# Designing a minibinder against a SUKH-4 family immunity protein

The target was a SUKH-4 family immunity protein from Streptomycetaceae.

Target sequence: MFRFEQRAVARQGVPEQVAQVLMWVGLPREFAPFFWAQAQEGRPIPTLAELAAERGLPPGPDFGGYLVLGNDYGRQLCVQYGTAAVVAVDVENPAEPPRFVNSGVPEFAACLAALARMWHLRHGLNPEQAGRWTTDFQAQLLAVDPAAVHTPESWWAVLVEQLWDGLL

Starting binder: SREEELERLLEHRREKFPSDEIWELFLEFLEDVKSKGKEVTEEEFLKRFKEFAKKYGVKGFSLFEIKRLYKLLRR

Co-folded model of the target and the binder:
């Protein structure tokens, strides 16, 4: 787990609970193909607006309200200040609505940790074993954050569907 | 550039393929999709990707990576 330094999370508007989880629990620095943490050398974690500016992209109207945690190689996974929810936002398509990930950072960290613990067991499973593995993983997601799997379009629901399809 | 991003994405995934022969078939698949341009929708690409992956035992691509790959091929 990659733990954020205090100066990385020391930013006006960051909820204390979010900062504590990031500093003491952390997020995976690299967990292919699911998530890559936003690594910053001695700098605060950026807003999505700051990230867009660094890439020469026009910011969407709400990008200042998202704190970037990392990416899934297509979208930026962010904490939305107003709701504290974790959402995935396409920085290149600001009109596209955010995809729900988790109710909060503690839930996101716990779900990622659960996946990380189980992921090495997935290799080499036959279909029946893979189904039991997937059922067990879904149960952990549901126990941690029922909202994470509430709709089929949520970030975790899409990943679970791929696990059932045998693509992951 | 778009082409550079595509090359980086593909380099990081080469080791997920069971053999060099299956890797070359995958590159041919991507070139076929690219050559057809607008005729291949995202939905059709996702379907064909799943069929390829199932046939040749390719695993470990998230849906989000596959969608990004489609965007890079079209642009």
């Amino acid at each position: 787990m990659f733990r954020f330094e205090q100066r990385a999370v020391a930013r006006q508007g960051v909820p204390e609970q979010v900062a504590q989880v990031l500093m003491w629990v952390g997020l995976p620095r690299e967990f292919a193909p699911f998530f890559w943490a936003q690594a910053q050398e001695g700098r605060p974690i950026p807003t999505l607006a700051e990230l867009a500016a660094e890439r020469g992209l026009p910011p969407g109207p709400d990008f200042g309200g998202y704190l970037v945690l990392g990416n899934d190689y297509g979208r930026q996974l962010c904490v939305q200040y107003g709701t504290a929810a974790v959402v995935a936002v396409d920085v290149e398509n600001p009109a596209e609505p955010p995809r729900f990930v988790n109710s909060g950072v503690p839930e996101f960290a716990a779900c990622l940790a659960a996946l990380a613990r189980m992921w090495h067991l997935r290799h080499g499973l036959n279909p029946e074993q893979a189904g039991r593995w997937t059922t067990d993983f879904q149960a952990q997601l549901l126990a941690v954050d029922p909202a994470a799997v509430h709709t089929p379009e949520s970030w975790w629901a899409v990943l679970v569907e791929q696990l059932w399809d045998g693509l992951l | 550039s778009r082409e550079e991003e595509l090359e980086r994405l593909l380099e990081h995934r080469r080791e997920k393929f069971p053999s060099d022969e299956i890797w070359e078939l995958f590159l041919e698949f991507l070139e076929d999709v690219k050559s057809k341009g607008k005729e291949v929708t995202e939905e059709e690409f996702l379907k064909r990707f799943k069929e390829f992956a199932k046939k040749y035992g390719v695993k470990g691509f998230s849906l989000f990576e596959i969608k990004r790959l489609y965007k890079l091929l079209r642009r």

Every structure and binding outcome here came from prediction, not measurement.

## The binder's loop and helix 4

The first round paired K59W with I66Q. Loop residue Lys59 had grazed target Gly166, Leu167 and Leu168, while Ile66 in helix 4 had brushed target Gln162. Owing to these replacements, the predicted complex weakened, and the starting design remained the incumbent. No reliable pose emerged, and such faint contacts did not explain the loss.

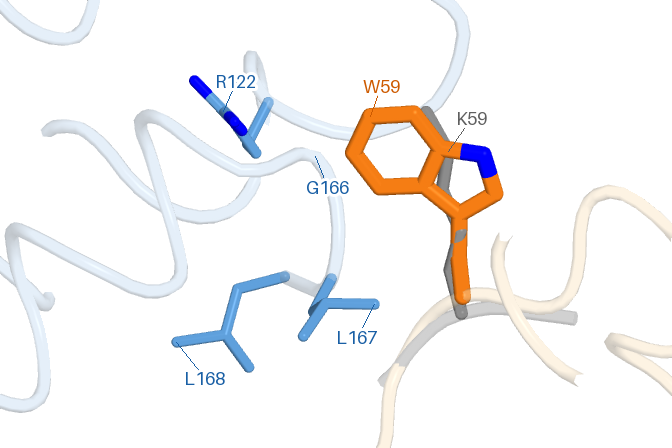
K59W near target Arg122, Gly166, Leu167 and Leu168, with the old side chain gray, the new one orange and target residues blue. Only one of the repeated predictions is pictured each time, with dashes for its possible hydrogen bonds; a bond that most other predictions lack is treated as absent in the text.

Next came F61G, at a loop residue whose backbone had hydrogen-bonded to target Gln162. With it in place, the modelled binder appeared to underperform the incumbent. Its placement was uncertain. Glycine keeps the backbone atoms, so the phenyl ring may have held the loop in shape.

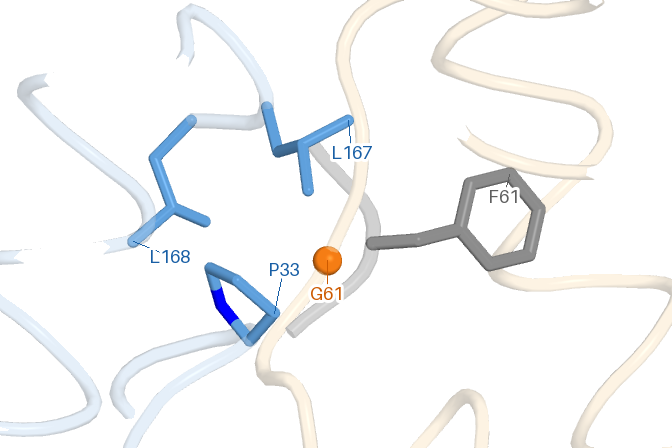
F61G with target Pro33, Leu167 and Leu168.

R68K replaced a helix 4 arginine that had rested on target Tyr73 and formed a salt bridge with target Glu92. The variant was predicted to bind worse and found no convincing pose. Since lysine retains the charge, arginine's flat end may have mattered against the tyrosine.

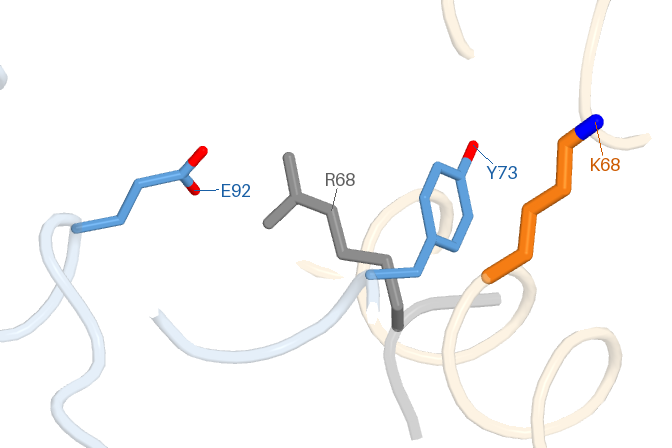
R68K with target Tyr73 and Glu92.

S62D and F64N came together. Ser62 had skimmed target Pro33, Leu159, Gln162 and Leu168; Phe64 had nestled against target Asp72, Arg99, Trp155, Val158 and Leu159. Carrying both, the binder formed a weaker computed interaction than the incumbent, with no dependable geometry. Added polarity near hydrophobic surface was a possible cause, though neither replacement was isolated.

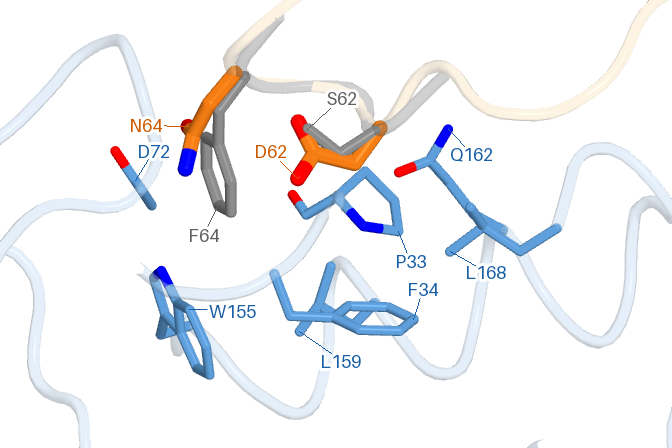
S62D and F64N laid onto the earlier design's pose, with target Pro33, Asp72, Trp155 and Leu159.

Another round combined F64M, at the same phenylalanine, with E65Y, whose glutamate had lain against target Pro33 and Tyr73. Under this variant, predicted binding was about unchanged, and the incumbent stayed. Met64 met target Asp72 and Arg75, while Tyr65 touched target Tyr73, to which binder His12 gained a hydrogen bond. These gains perhaps offset the loss of Phe61's bond to target Gln162 and Leu63's contact with target Val158.

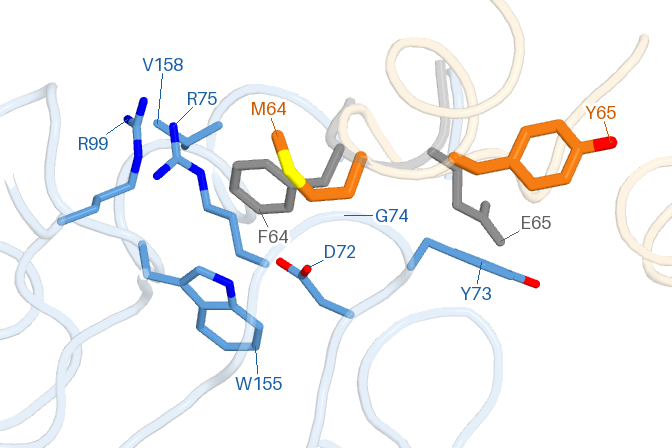
F64M and E65Y with target Asp72, Tyr73, Arg75 and Trp155.

L63P and R68F followed. Leu63 had touched target Val158 and Gln162, its backbone bonding to the latter; Arg68 had engaged target Tyr73 and Glu92. Owing to the pair, the modelled complex strengthened, making this the incumbent. Pro63 kept the packing without the bond, and Phe68 covered target Tyr73 and Gly74. Binder Lys71 picked up target Glu92 and binder Lys59 reached target Leu167, while Phe64 left target Arg99. Proline may have steadied the helix's start, or the new ring may have suited the tyrosine.

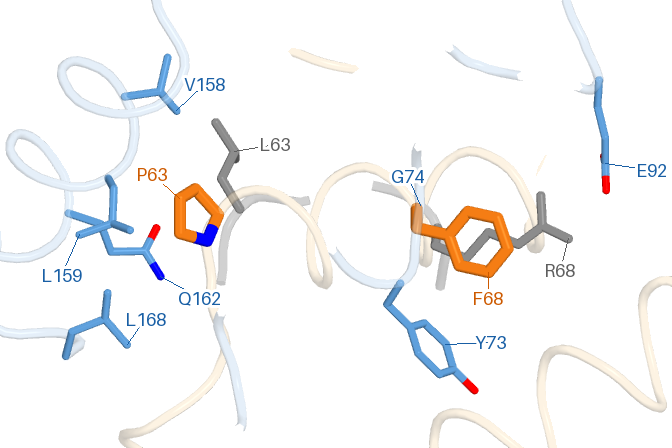
L63P and R68F with target Tyr73, Gly74, Glu92, Val158 and Gln162.

## Around target Tyr73 and the target's C-terminal end

R8S and K67P changed Arg8, which had grazed target Tyr73, and Lys67, which had sat near the like-charged target Arg99. The variant bound far worse in prediction and could not be placed reliably. Proline this far into helix 4 plausibly disrupted it, although R8S may have contributed.

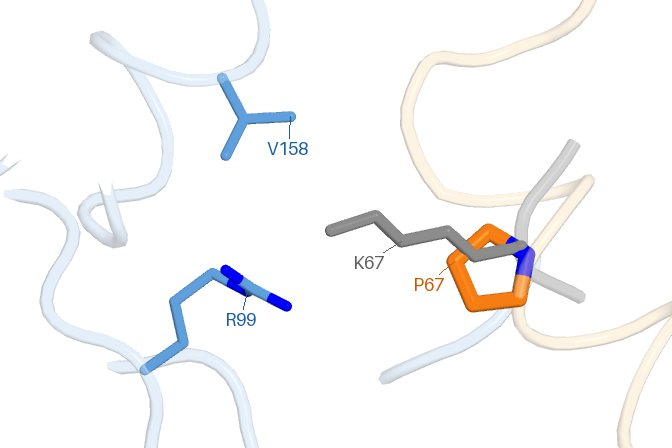
K67P with target Arg99 and Val158.

F61Y accompanied F68V. Phe61's backbone had bonded to target Gln162, and Phe68 had covered target Tyr73 and Gly74. Carrying these, the binder formed a far weaker predicted interaction than the incumbent. Its pose was unresolved. Valine may have been too short to cover the tyrosine, or the added hydroxyl may have disturbed the loop.

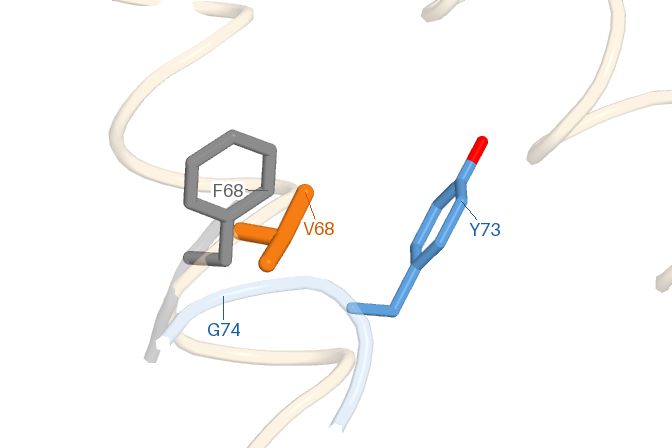
F68V with target Tyr73 and Gly74.

In the round with L9V and G60V, Leu9 had held target Tyr73 through packing and a backbone hydrogen bond, and Gly60 had bonded backbone to backbone with target Leu167. Under this variant, the computed interaction was strongly disfavoured, leaving no trustworthy pose. Branched valine perhaps could not adopt glycine's loop conformation, though shortening Leu9 was another candidate.

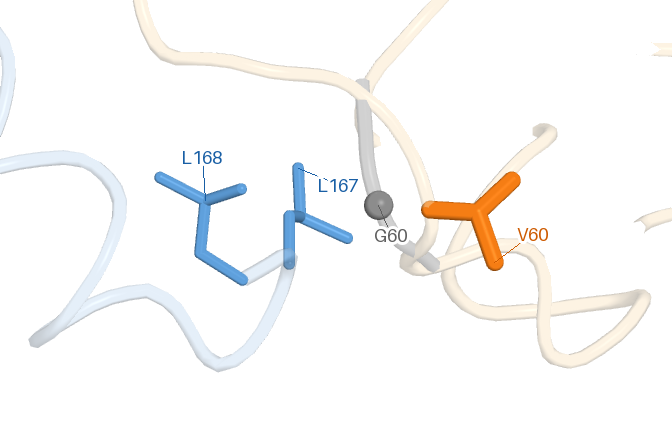
G60V laid onto the earlier design's pose, with target Leu167 and Leu168.

F68Y and K71R altered the ring over target Tyr73 and Gly74 and the lysine bridging target Asp90 and Glu92. With both replacements, the predicted complex held about as before, and neither was kept. Tyr68 preserved the ring's contacts; Arg71 kept the salt bridge to target Asp90 and leaned on target Glu92. An aromatic ring and a positive charge apparently sufficed.

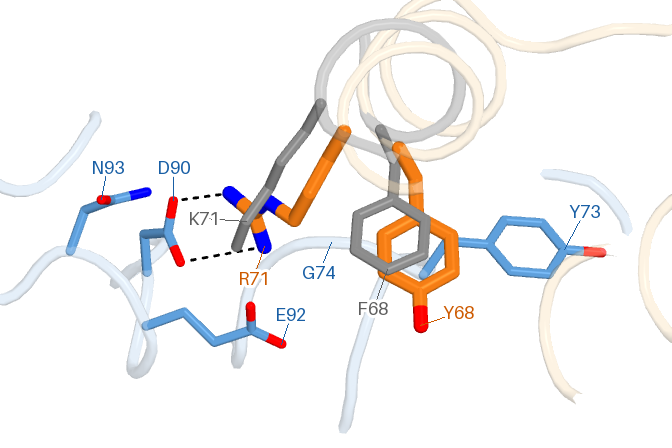
F68Y and K71R with target Tyr73, Gly74, Asp90 and Glu92.

F61H revisited the residue whose backbone had bonded to target Gln162. With histidine in place, the modelled binder fell far short of the incumbent. No clear pose formed. A smaller, more polar ring perhaps supported the loop poorly.

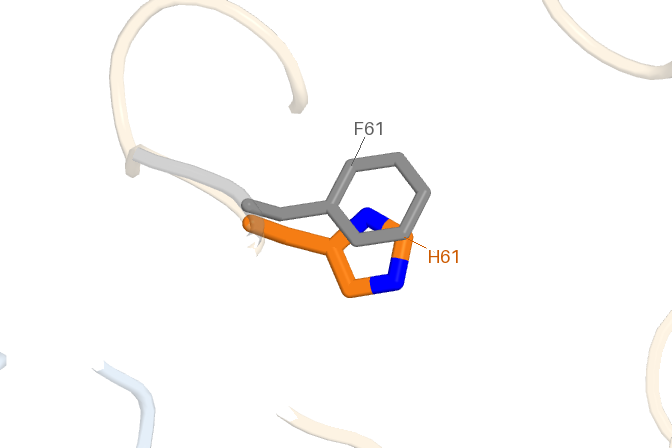
F61H, with no target residue close enough to draw.

S62N was paired with P63V. Ser62 had touched target Pro33 and hydrogen-bonded to its backbone; Pro63 had rested on target Val158 and Gln162. The variant was expected to bind far worse, and its position was indeterminate. Asparagine may have been too long for serine's bond, or valine may have loosened the entry to helix 4.

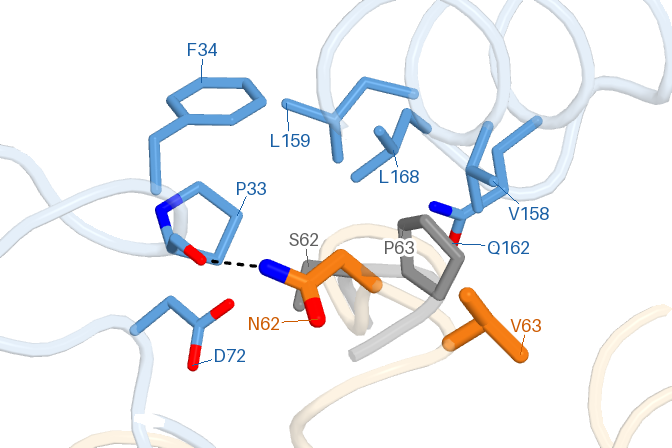
S62N and P63V with target Pro33, Val158 and Gln162.

L9I and F64Y changed the leucine on target Tyr73 and the ring against target Asp72, Trp155, Val158 and Leu159. Carrying them, the binder formed a weaker modelled interaction than the incumbent. Ile9 still touched target Tyr73 but lost its backbone bond. Tyr64 bonded to the backbone of target Trp155 and left target Leu159. The new bond seemingly did not repay those losses.

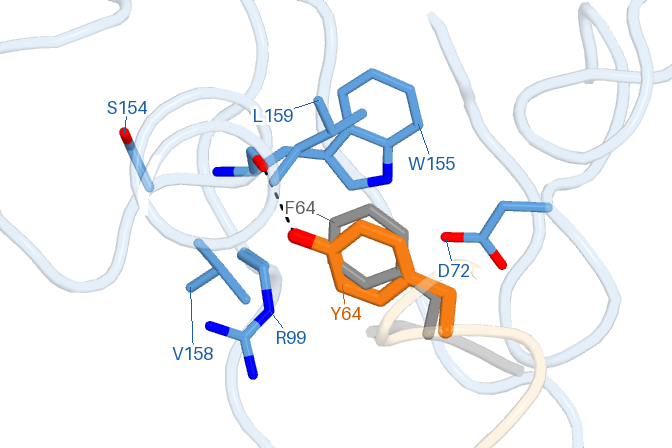
F64Y with target Asp72, Trp155, Val158 and Leu159.

L9F came with E42K. Leu9 had engaged target Tyr73, whereas Glu42 in helix 3 had lacked a consistent partner. Under this variant, predicted binding was favoured, and it became the incumbent. Phe9 lay against target Tyr73 without the backbone bond, joined by binder Arg13; Lys42 made no lasting contact. Fuller enclosure of the tyrosine may have helped, as might extra positive charge near an acidic surface.

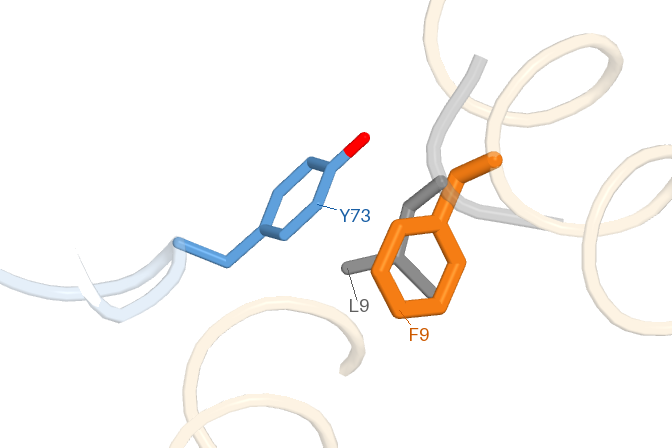
L9F with target Tyr73.

## The junction of the loop and helix 4

F64G removed the ring then touching target Asp72, Trp155 and Val158. Owing to this replacement, the computed complex strengthened, and it was carried forward. Gly64 bonded backbone to backbone with target Gly74. Binder Arg13 gained a hydrogen bond to target Tyr73, and Lys42 a salt bridge to target Glu96, despite nearing target Arg75. Binder Lys67 escaped target Arg99, while Lys59 and Phe68 lost target Leu167 and Gly74, respectively. Shedding bulk probably let the binder settle differently.

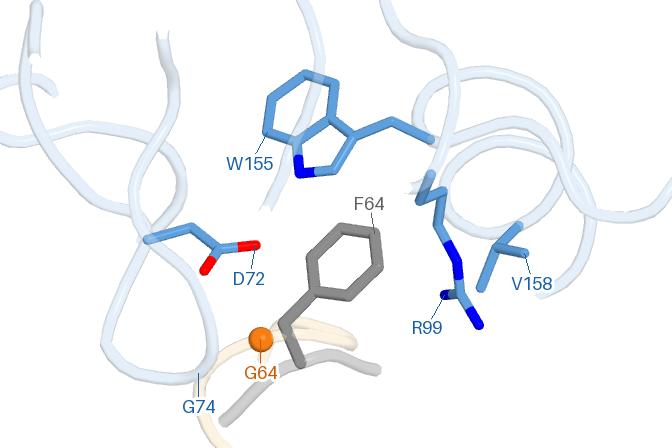
F64G with target Asp72, Gly74, Trp155 and Val158.

E65R reversed the charge of a residue lying against target Pro33 and Tyr73. With it in place, the binder was predicted to trail the incumbent by far, and no credible pose appeared. Since bulky tyrosine had been tolerated alongside F64M, charge seemed a likelier cause than size.

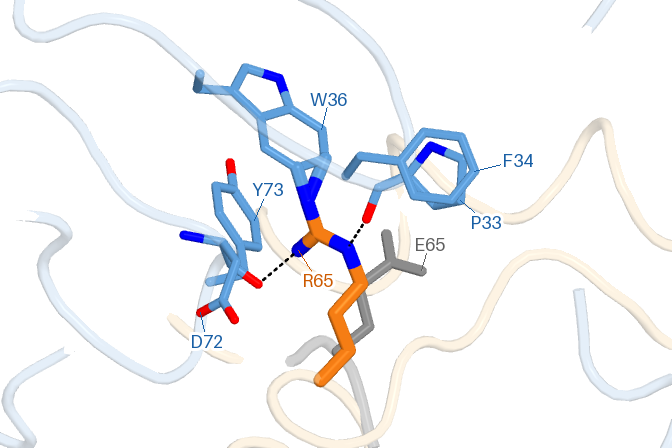
E65R with target Pro33, Trp36, Asp72 and Tyr73.

F61I put a branched side chain where phenylalanine's backbone had bonded to target Gln162. The variant bound worse in prediction and was dropped. Ile61 lost that bond, only brushing target Gln162, Leu167 and Leu168, and binder Glu65 left target Pro33. Hydrophobicity alone apparently could not position the loop.

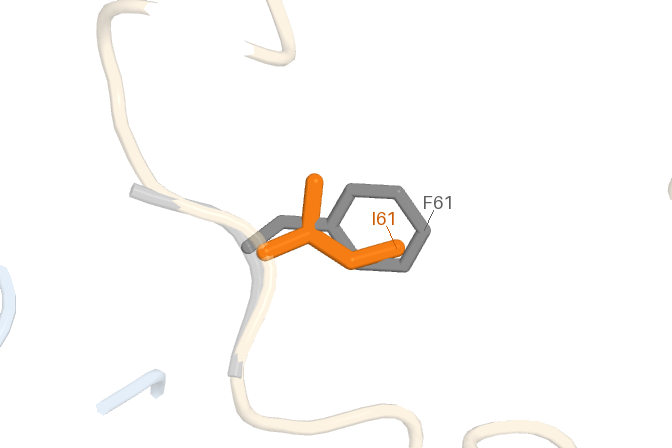
F61I, with no target residue near enough to show.

## What the target wants from a binder

The best design carried L9F, E42K, L63P, F64G and R68F. It had a confidently modelled interface and was predicted to bind far better than the start.

Final binder: SREEELERFLEHRREKFPSDEIWELFLEFLEDVKSKGKEVTKEEFLKRFKEFAKKYGVKGFSPGEIKFLYKLLRR

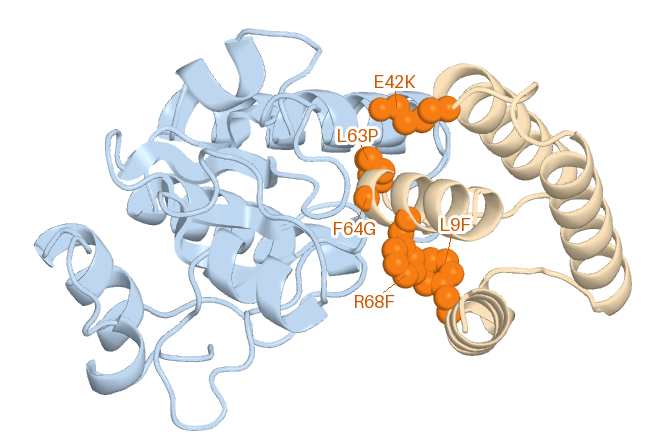
The final complex, with the target pale blue, the binder pale orange and side chains differing from the start as orange spheres.

The predictions favoured surrounding target Tyr73 with binder Phe9, Arg13, Glu65 and an aromatic residue at 68, although both phenylalanines arrived in paired replacements. They also favoured positive side chains opposite the target's acids: binder Arg2, Lys42, Lys67 and Lys71 at the patch of target Asp90, Glu92 and Glu96, and binder Lys50 at target Asp165.

The binder's loop and the start of helix 4 seemed to depend on backbone fit. Gly60, Phe61, Ser62 and Gly64 hydrogen-bonded to target Leu167, Gln162, Pro33 and Gly74, respectively, while Pro63 met target Val158, Leu159 and Gln162.

The predictions disfavoured every tested replacement of binder Phe61, along with arginine at 65 and lysine at 68. Proline at 67 and valine at 60, 63 or 68 also looked worth avoiding, though each was tested only alongside another replacement.